Researcher: The target is a thioesterase domain-containing protein from Mycobacteriales: MTADIFELFELIGYRDAPGSDDEAVVELPVARHVVNTNGGLQGGLLATLVDTAAGKLAMRQLPPGHSVVTSDLNLRYLRPVTAGAARAVARLVHSGKRSMVIQVEIFTVPDNDLAVVASVSFAKIRVKEAAT

The starting binder is this antibody Fv: VH: QVQLVQSGAEVKKPGASVKVSCKASGYNFLYYKMHWVRQAPGQGLEWMGYIIIIGGYTKYAQNFQDRVTMTRDTSISTAYMELSRLRSDDTAVYYCARNQQWWLDNYLGYWGQGTTVTVSS VL: DIVMSQSPSSLSASVGDRVTITCKSSQSTNQFYGDYDYLAWYQQKPGKSPKLLIYWSDKLESGVPDRFSGSGSGTDFTLTISSLQPEDFATYYCQQFPFSVTFGQGTKLEIK

Predicted complex (target, then binder):
């Protein structure tokens, strides 16, 4: 069986979470398979969490036949996430004709400490796919 | 505004296959999953699986794993469910249903009108 | 697989009554921290497609009357109709999804 990226994300443990109409929320629980050698959530997986939460929000904004690709991803890691979960909260900063900018913050769960501040820029694209 | 319009009723013999279509409109087809749920006469809802439209990844319920195929054609915003090796207990109404937000959730916020498939000898 | 058990299988009630329907999952729908649960409620009228009423165990879907409410957490969930109306005659299903999608067997509500 060949896994695709969505199956891989499920195995890693990215999961949906409730948010307001103006926010998109995605979480990653702490588990042995996702921590670095110091016991904190792996930094690249936190970057993917940021991108996923931002993508969730961006896709809400788009008309049929459109998508986004990430053009820039900037993160500041402020503290490790060593227990519980990481909760990424995405909010729209700007949506232009060809681009979006989305702010994402990651908080620890349950303590709600700010762990990551981030900015994501997307390019808007049209998507065509051959019939299957 | 969101609409899911399914193909018409089918009558099939045991051993045949059926392919039900579900045409979507009023939203960005690529952002969502399409689920398929069936309901035999007088029975409850039975989840069959989903397809994530943008990537084409499918997840099937265990008891349909070897008989169901879910596909989509993004050029006409249409999802398909094909069930093979039909038997009489596959007689049911088959629904397509879209998840509510994005490919991560499985709350079924929008439903097609249903397609009756009758399997009889 | 997760089993979703609804109770009762059917009930009769009068217009204006408060009605409760329960749903029990074989495993917790709250995997980690108790903030929310992956549970939904659906209404299905005879000959019609199901309609989403409640998601995240207690969030009301847009356009659903506020006489409907959801409560519970973990394994035990309740759908409440605070003042039953004639149009609420239907079958109600619970559904969970964090692992696979599973529906309860349904609760048929008849209005006397």
């Amino acid at each position: 069986m060949t896994a695709d990226i969505f199956e891989l994300f499920e195995l890693i443990g990215y999961r949906d979470a409730p948010g307001s109409d103006d926010e998109a929320v995605v979480e990653l629980p702490v588990a042995r398979h996702v921590v670095n050698t110091n016991g904190g959530l792996q930094g690249g997986l936190l970057a993917t969490l940021v991108d996923t939460a931002a993508g969730k929000l961006a896709m809400r904004q788009l008309p049929p036949g459109h998508s986004v690709v990430t053009s820039d991803l900037n993160l500041r890691y402020l503290r490790p996430v060593t227990a519980g979960a990481a909760r990424a909260v995405a909010r729209l900063v700007h949506s232009g004709k060809r681009s979006m900018v989305i702010q994402v913050e990651i908080f620890t769960v349950p303590d709600n400490d700010l762990a990551v501040v981030a900015s994501v820029s997307f390019a808007k694209i049209r998507v065509k796919e051959a019939a299957t | 505004q969101v609409q899911l319009v399914q193909s018409g009723a089918e009558v099939k013999k045991p051993g045949a296959s059926v392919k039900v279509s579900c045409k979507a409109s009023g939203y960005n087809f690529l952002y969502y999953k399409m689920h398929w749920v069936r309901q035999a006469p007088g029975q409850g809802l039975e989840w069959m699986g989903y397809i994530i439209i943008i990537g084409g990844y499918t997840k099937y319920a265990q008891n349909f794993q070897d008989r169901v195929t879910m596909t989509r054609d993004t050029s006409i915003s249409t999802a398909y469910m094909e069930l093979s090796r039909l038997r009489s207990d596959d007689t049911a109404v088959y629904y397509c249903a879209r998840n509510q937000q994005w490919w991560l959730d499985n709350y079924l916020g929008y439903w097609g009108q249903g397609t009756t498939v009758t399997v009889s000898s | 697989d997760i089993v979703m058990s609804q109770s009762p299988s059917s009930l009769s009630a009068s217009v204006g009554d408060r009605v409760t329907i329960t749903c029990k999952s074989s495993q917790s729908t709250n995997q980690f921290y108790g903030d929310y649960d992956y549970l939904a409620w659906y209404q299905q009228k005879p000959g019609k497609s199901p309609k989403l009423l409640i998601y995240w165990s207690d969030k009301l879907e847009s356009g659903v009357p506020d006489r409907f409410s959801g409560s519970g957490s973990g394994t035990d969930f309740t759908l409440t109709i605070s003042s039953l109306q004639p149009e609420d005659f239907a079958t109600y299903y619970c559904q969970q999804f964090p692992f696979s999608v599973t529906f309860g067997q349904g609760t048929k509500l008849e209005i006397k």

Where does it sit?

Modeller: The heavy-chain loops cover the target's helices around Phe6 and Lys56 and reach its Gly65 loop. The light-chain loops lie along target Arg15 to Pro18 and extend to Arg87. Numbering is sequential along each chain. All structures and binding effects here are computed predictions, not measurements.

Researcher: Heavy-chain Asn28Ser: keep or toss, binding-wise?

Modeller: Keep; predicted binding improves, making this the current lead. In CDR-H1, asparagine hydrogen-bonds to the backbone of target Pro63, Gly65 and His66 and rests against Pro64. Serine retains only the Gly65 bond, and light-chain Asp35 loses its salt bridge to target Arg87. Heavy-chain Trp103 and Leu104 gain packing on target Thr52 and Lys56, respectively, so a smaller residue may let CDR-H3 settle better.

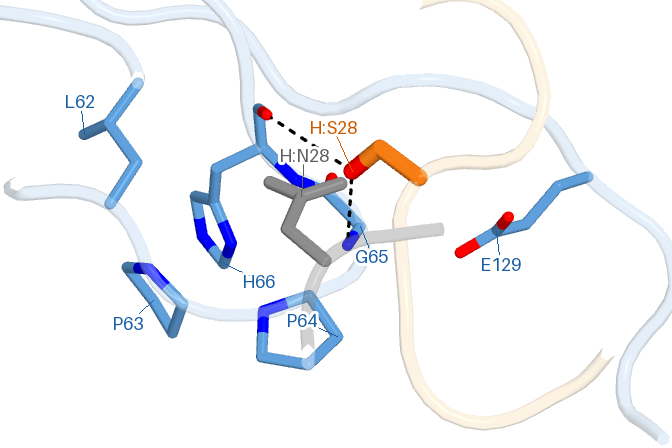
Heavy-chain Asn28Ser, with the old side chain gray, the new one orange and target residues, including Pro63 to His66, blue. Dashes in these pictures mark polar contacts in a single prediction; only those that persist from model to model count as bonds in the text.

Researcher: How do heavy-chain Phe29Tyr and Trp103Tyr together affect the favourability of binding?

Modeller: It is predicted to go down. Position 29 loses a marginal contact with target Glu129. Tyrosine at 103 still meets target Phe6 and Phe9 but misses Thr52. The smaller ring may fill this patch less well, though the paired changes prevent assigning blame.

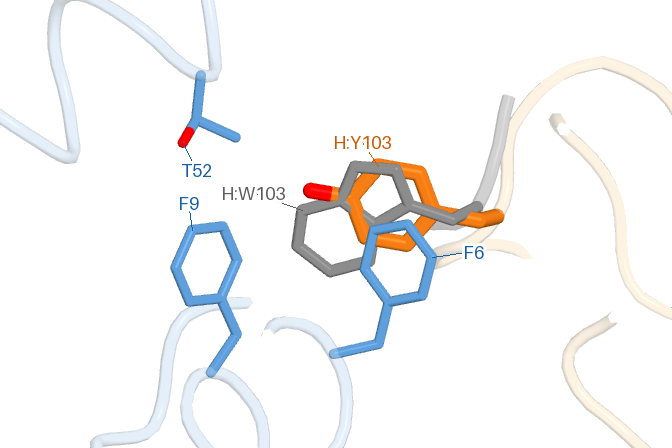
Heavy-chain Trp103Tyr beside target Phe6, Phe9 and Thr52.

Researcher: What's the verdict on light-chain Tyr33Pro with Tyr38Phe?

Modeller: Unfavourable, with weaker predicted binding. Tyr33 lies against target Gly84 and Pro110, whereas proline only grazes Pro110. Lacking a hydroxyl, Phe38 trades a hydrogen bond to the target's Asp16 backbone for packing against Arg15. The binder also shifts, weakening CDR-H3 packing despite new contacts elsewhere. Either change could be responsible.

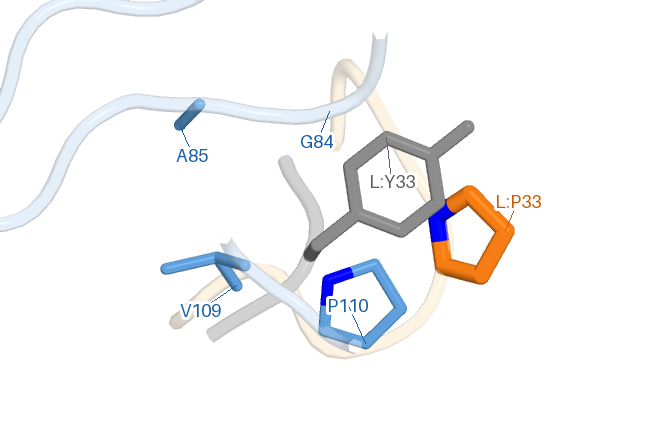
Light-chain Tyr33Pro near target Gly84, Ala85, Val109 and Pro110.

Researcher: Is the effect of heavy-chain Tyr31Thr on affinity positive, negative or null?

Modeller: Negative, as modelled. The tyrosine spans target Met59, Ser67 and Val127, while threonine makes no lasting contact. The CDR-H3 tryptophans lose some of their helix packing too. Threonine is probably too short to replace the ring.

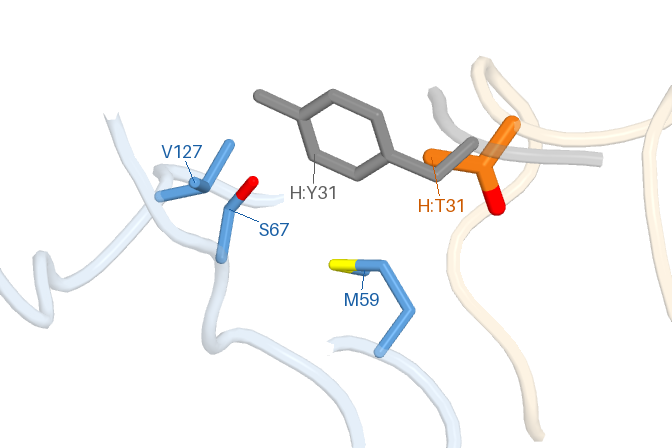
Heavy-chain Tyr31Thr with target Met59, Ser67 and Val127.

Researcher: Compared with the current lead, does heavy-chain Gln101Glu improve binding?

Modeller: Yes, predicted binding improves, and the change is carried forward. Glutamine only brushes target Lys56 and Arg60. Glutamate lies against Lys56 and forms a salt bridge with Arg60, suggesting that a negative charge of similar reach suits this basic patch. Light-chain Asp35 also regains its bridge to target Arg87.

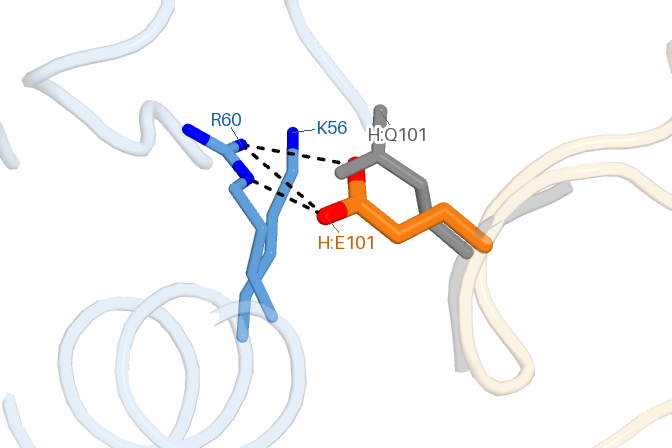
Heavy-chain Gln101Glu beside target Lys56 and Arg60.

Researcher: Heavy-chain Tyr57Arg plus light-chain Tyr33His: keep or toss?

Modeller: Toss; computed binding worsens. Heavy-chain Tyr57 contacts target Asp4 and Glu7 and hydrogen-bonds to Glu10. Arginine forms salt bridges with both glutamates, but heavy-chain Lys59 loses its own bridge to Glu10, perhaps through competition. The light-chain histidine, meanwhile, gives up tyrosine's packing on target Glu27, Ala85 and Val109. This round cannot separate those costs.

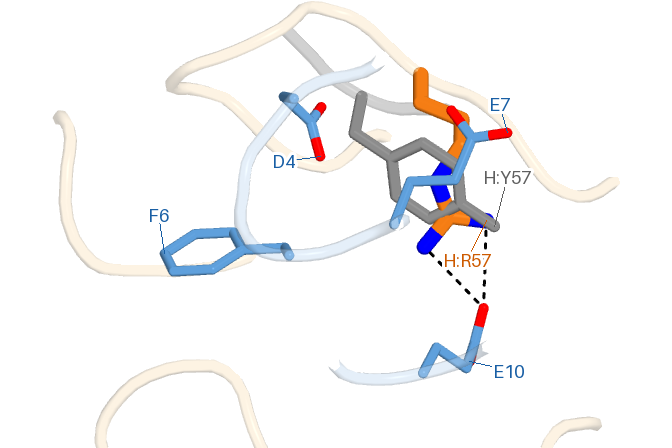
Heavy-chain Tyr57Arg among target Asp4, Phe6, Glu7 and Glu10.

Researcher: What happens to the favourability of binding with heavy-chain Tyr50His and light-chain Tyr38Leu?

Modeller: It falls sharply in the prediction. Neither new residue holds a contact, so heavy-chain position 50 loses a faint touch on target Glu10, and light-chain position 38 loses its bond to the target's Asp16 backbone. The bridge from heavy-chain Lys59 to Glu10 goes too. Both rounds removing the Tyr38 hydroxyl fare worse, which hints that it matters, though neither isolates it.

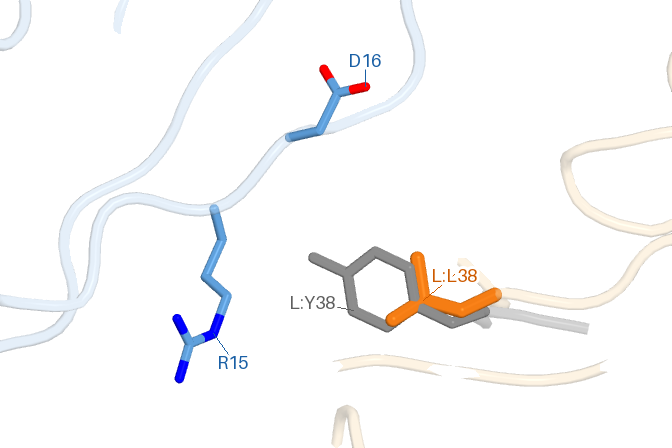
Light-chain Tyr38Leu next to target Arg15 and Asp16.

Researcher: What's the verdict on light-chain Asp35Ile?

Modeller: Unfavourable: binding is expected to weaken. Aspartate forms a salt bridge with target Arg87, while isoleucine merely skims Arg87 and Val109. Light-chain Tyr36 picks up a hydrogen bond to that arginine, apparently too little to replace the charge pair.

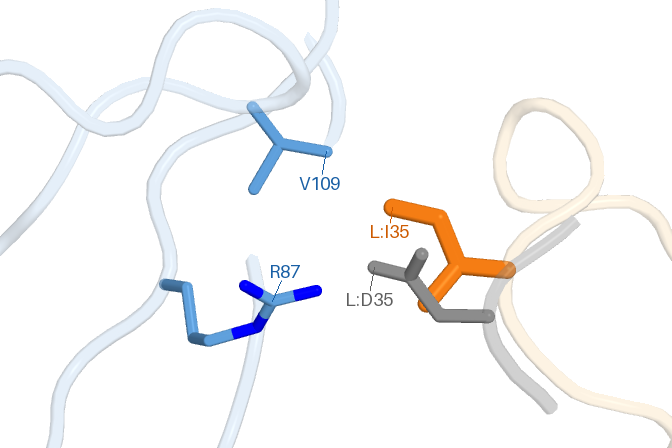
Light-chain Asp35Ile with target Arg87 and Val109.

Researcher: Is light-chain Gln31Tyr positive, negative or null for affinity?

Modeller: Roughly null in the prediction, so the current lead stays. Glutamine's hydrogen bond to target Arg15 gives way to a glancing contact. That bond probably contributes little, as is common where water can substitute.

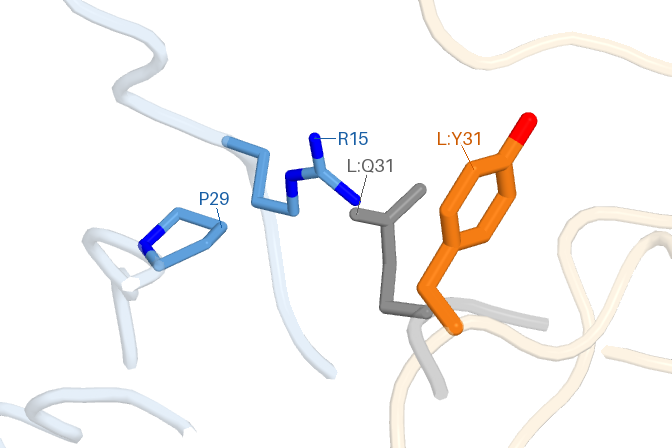
Light-chain Gln31Tyr near target Arg15 and Pro29.

Researcher: Does the version with heavy-chain Gly55Ser and light-chain Gln31Glu bind better than the current lead?

Modeller: Yes, modelled binding improves, and both changes are kept. The glycine scarcely reaches target Asp4 and Phe6, whereas serine hydrogen-bonds to Asp4 and nestles against Phe6. Heavy-chain framework Ser77 also gains packing and a backbone hydrogen bond at target Ala131. The light-chain glutamate loses the bond to target Arg15 and finds no stable partner. The contacts point toward serine, but neither change is tested alone.

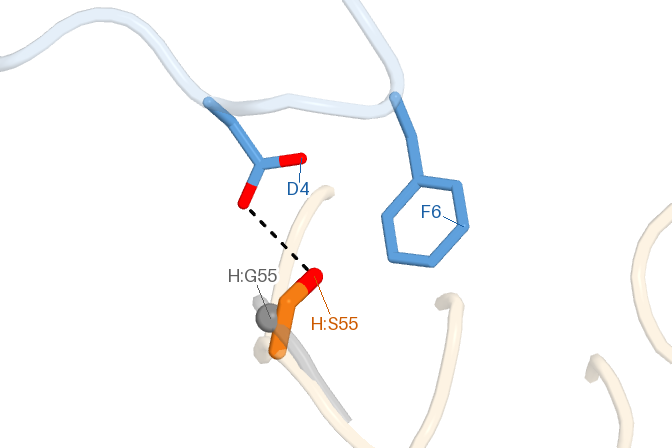
Heavy-chain Gly55Ser beside target Asp4 and Phe6.

Researcher: Keep or toss heavy-chain Trp103Arg?

Modeller: Toss; predicted binding worsens. Tryptophan covers target Phe6, Phe9 and Thr52, while arginine keeps only Phe6. Heavy-chain Ile52, Ile54 and Ser55 all lose their packing on Phe6 as well. A flexible, charged side chain seems to unsettle this hydrophobic cluster.

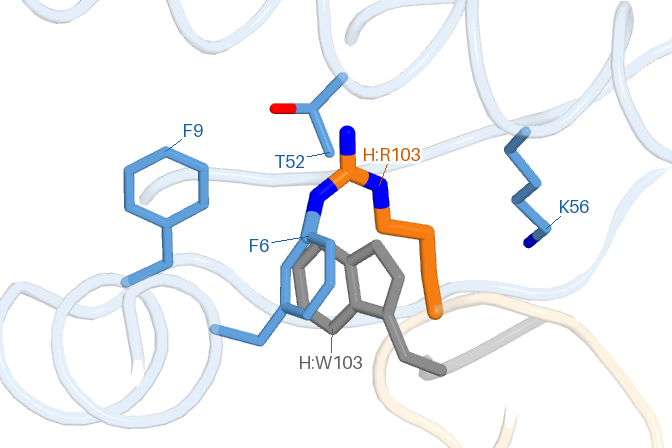
Heavy-chain Trp103Arg among target Phe6, Phe9, Thr52 and Lys56.

Researcher: How does heavy-chain Ser55Tyr affect the favourability of binding?

Modeller: It goes down, as computed. Tyrosine rests on target Ile5 and Phe6 but gives up serine's hydrogen bond to Asp4, and heavy-chain Ser77 lets go of target Ala131. A small hydrogen-bond donor appears to suit this spot better than a bulky ring.

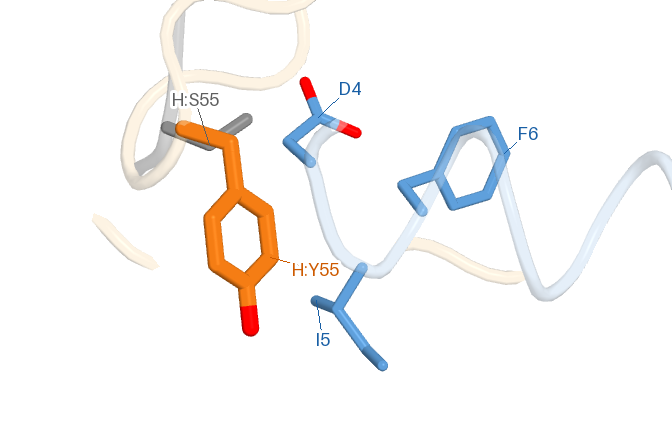
Heavy-chain Ser55Tyr with target Asp4, Ile5 and Phe6.

Researcher: What's the verdict on heavy-chain Ser28Arg?

Modeller: Very unfavourable, with far weaker predicted binding. Arginine lies against target Gly65 and Val127 and forms a salt bridge with Glu129. However, serine's bond to the Gly65 backbone disappears, as does the bond from heavy-chain Tyr57 to target Glu10. The contacts don't explain so large a drop, although serine beating both asparagine and arginine suggests that small size matters here.

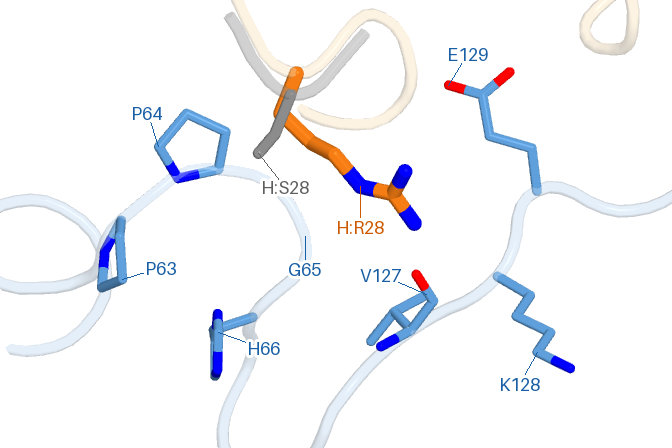
Heavy-chain Ser28Arg near target Pro63 to His66 and Val127 to Glu129.

Researcher: Is the effect of light-chain Phe32Leu positive, negative or null?

Modeller: Essentially null for predicted affinity, so phenylalanine stays. It only grazes target Arg15, while leucine leans on target Pro29. Neither contact seems to count for much.

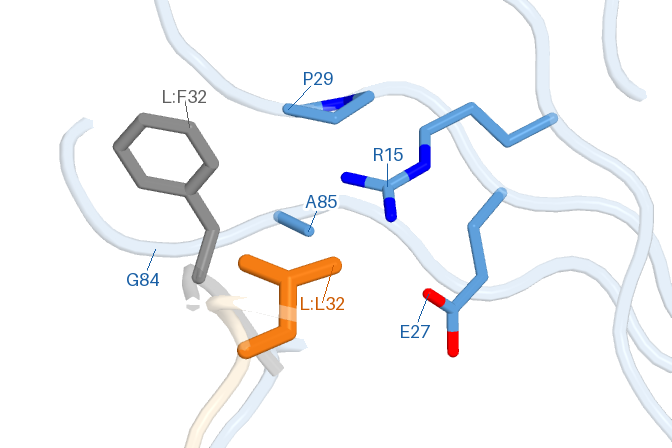
Light-chain Phe32Leu among target Arg15, Glu27, Pro29, Gly84 and Ala85.

Researcher: Against the current lead, does heavy-chain Glu101Asp improve binding?

Modeller: No, predicted binding declines. Aspartate preserves the salt bridge with target Arg60 but loses glutamate's packing on Lys56. Heavy-chain Leu104 also comes off Lys56, and heavy-chain Ser77 off target Ala131. Taken with the glutamine result, this suggests that the position needs both charge and length.

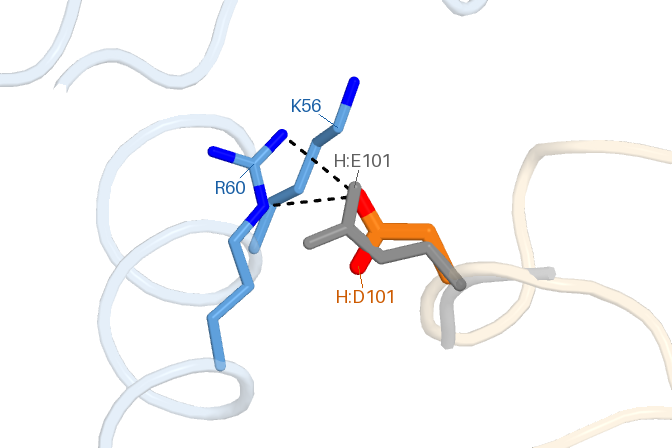
Heavy-chain Glu101Asp beside target Lys56 and Arg60.

Researcher: Which design comes out best overall?

Modeller: The one carrying heavy-chain Asn28Ser, Gly55Ser and Gln101Glu with light-chain Gln31Glu. Its predicted binding is far better than the starting design's, and its interface is modelled with confidence. Its sequence is: VH: QVQLVQSGAEVKKPGASVKVSCKASGYSFLYYKMHWVRQAPGQGLEWMGYIIIISGYTKYAQNFQDRVTMTRDTSISTAYMELSRLRSDDTAVYYCARNQEWWLDNYLGYWGQGTTVTVSS VL: DIVMSQSPSSLSASVGDRVTITCKSSQSTNEFYGDYDYLAWYQQKPGKSPKLLIYWSDKLESGVPDRFSGSGSGTDFTLTISSLQPEDFATYYCQQFPFSVTFGQGTKLEIK

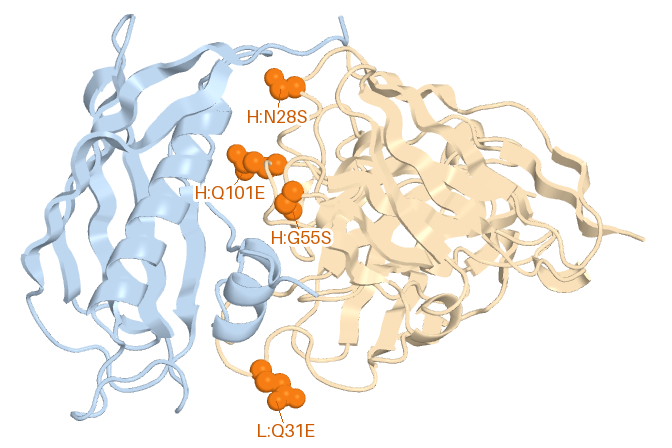
The whole final complex, with the target pale blue, the binder pale orange and side chains that differ from the start as orange spheres.

Researcher: So what does this target want from a binder?

Modeller: The predictions favour a hydrophobic centre with well-fitted polar contacts around it. Heavy-chain Trp103, Ile52 and Ile54 gather around target Phe6, while heavy-chain Trp102 and Tyr31 cover target Met59. Of these, only positions 103 and 31 are varied, and both do best with their large aromatic rings.

Acidic side chains are favoured opposite the target's Arg60 and Arg87: glutamate at heavy-chain 101, long enough to lie along target Lys56, and aspartate at light-chain 35. Heavy-chain 28 and 55 do best with small, hydrogen-bonding serines, facing the target's Gly65 backbone and Asp4. Light-chain Tyr33, light-chain Tyr38 and the bridge from heavy-chain Lys59 to target Glu10 look worth preserving, though that evidence comes from paired changes. Light-chain 31 and 32 appear more tolerant.

The predictions argue against shrinking the central aromatics, putting charge into the cluster around target Phe6, or replacing those serines with bulky residues. A new salt bridge is no guarantee of better predicted binding when existing contacts are lost along the way.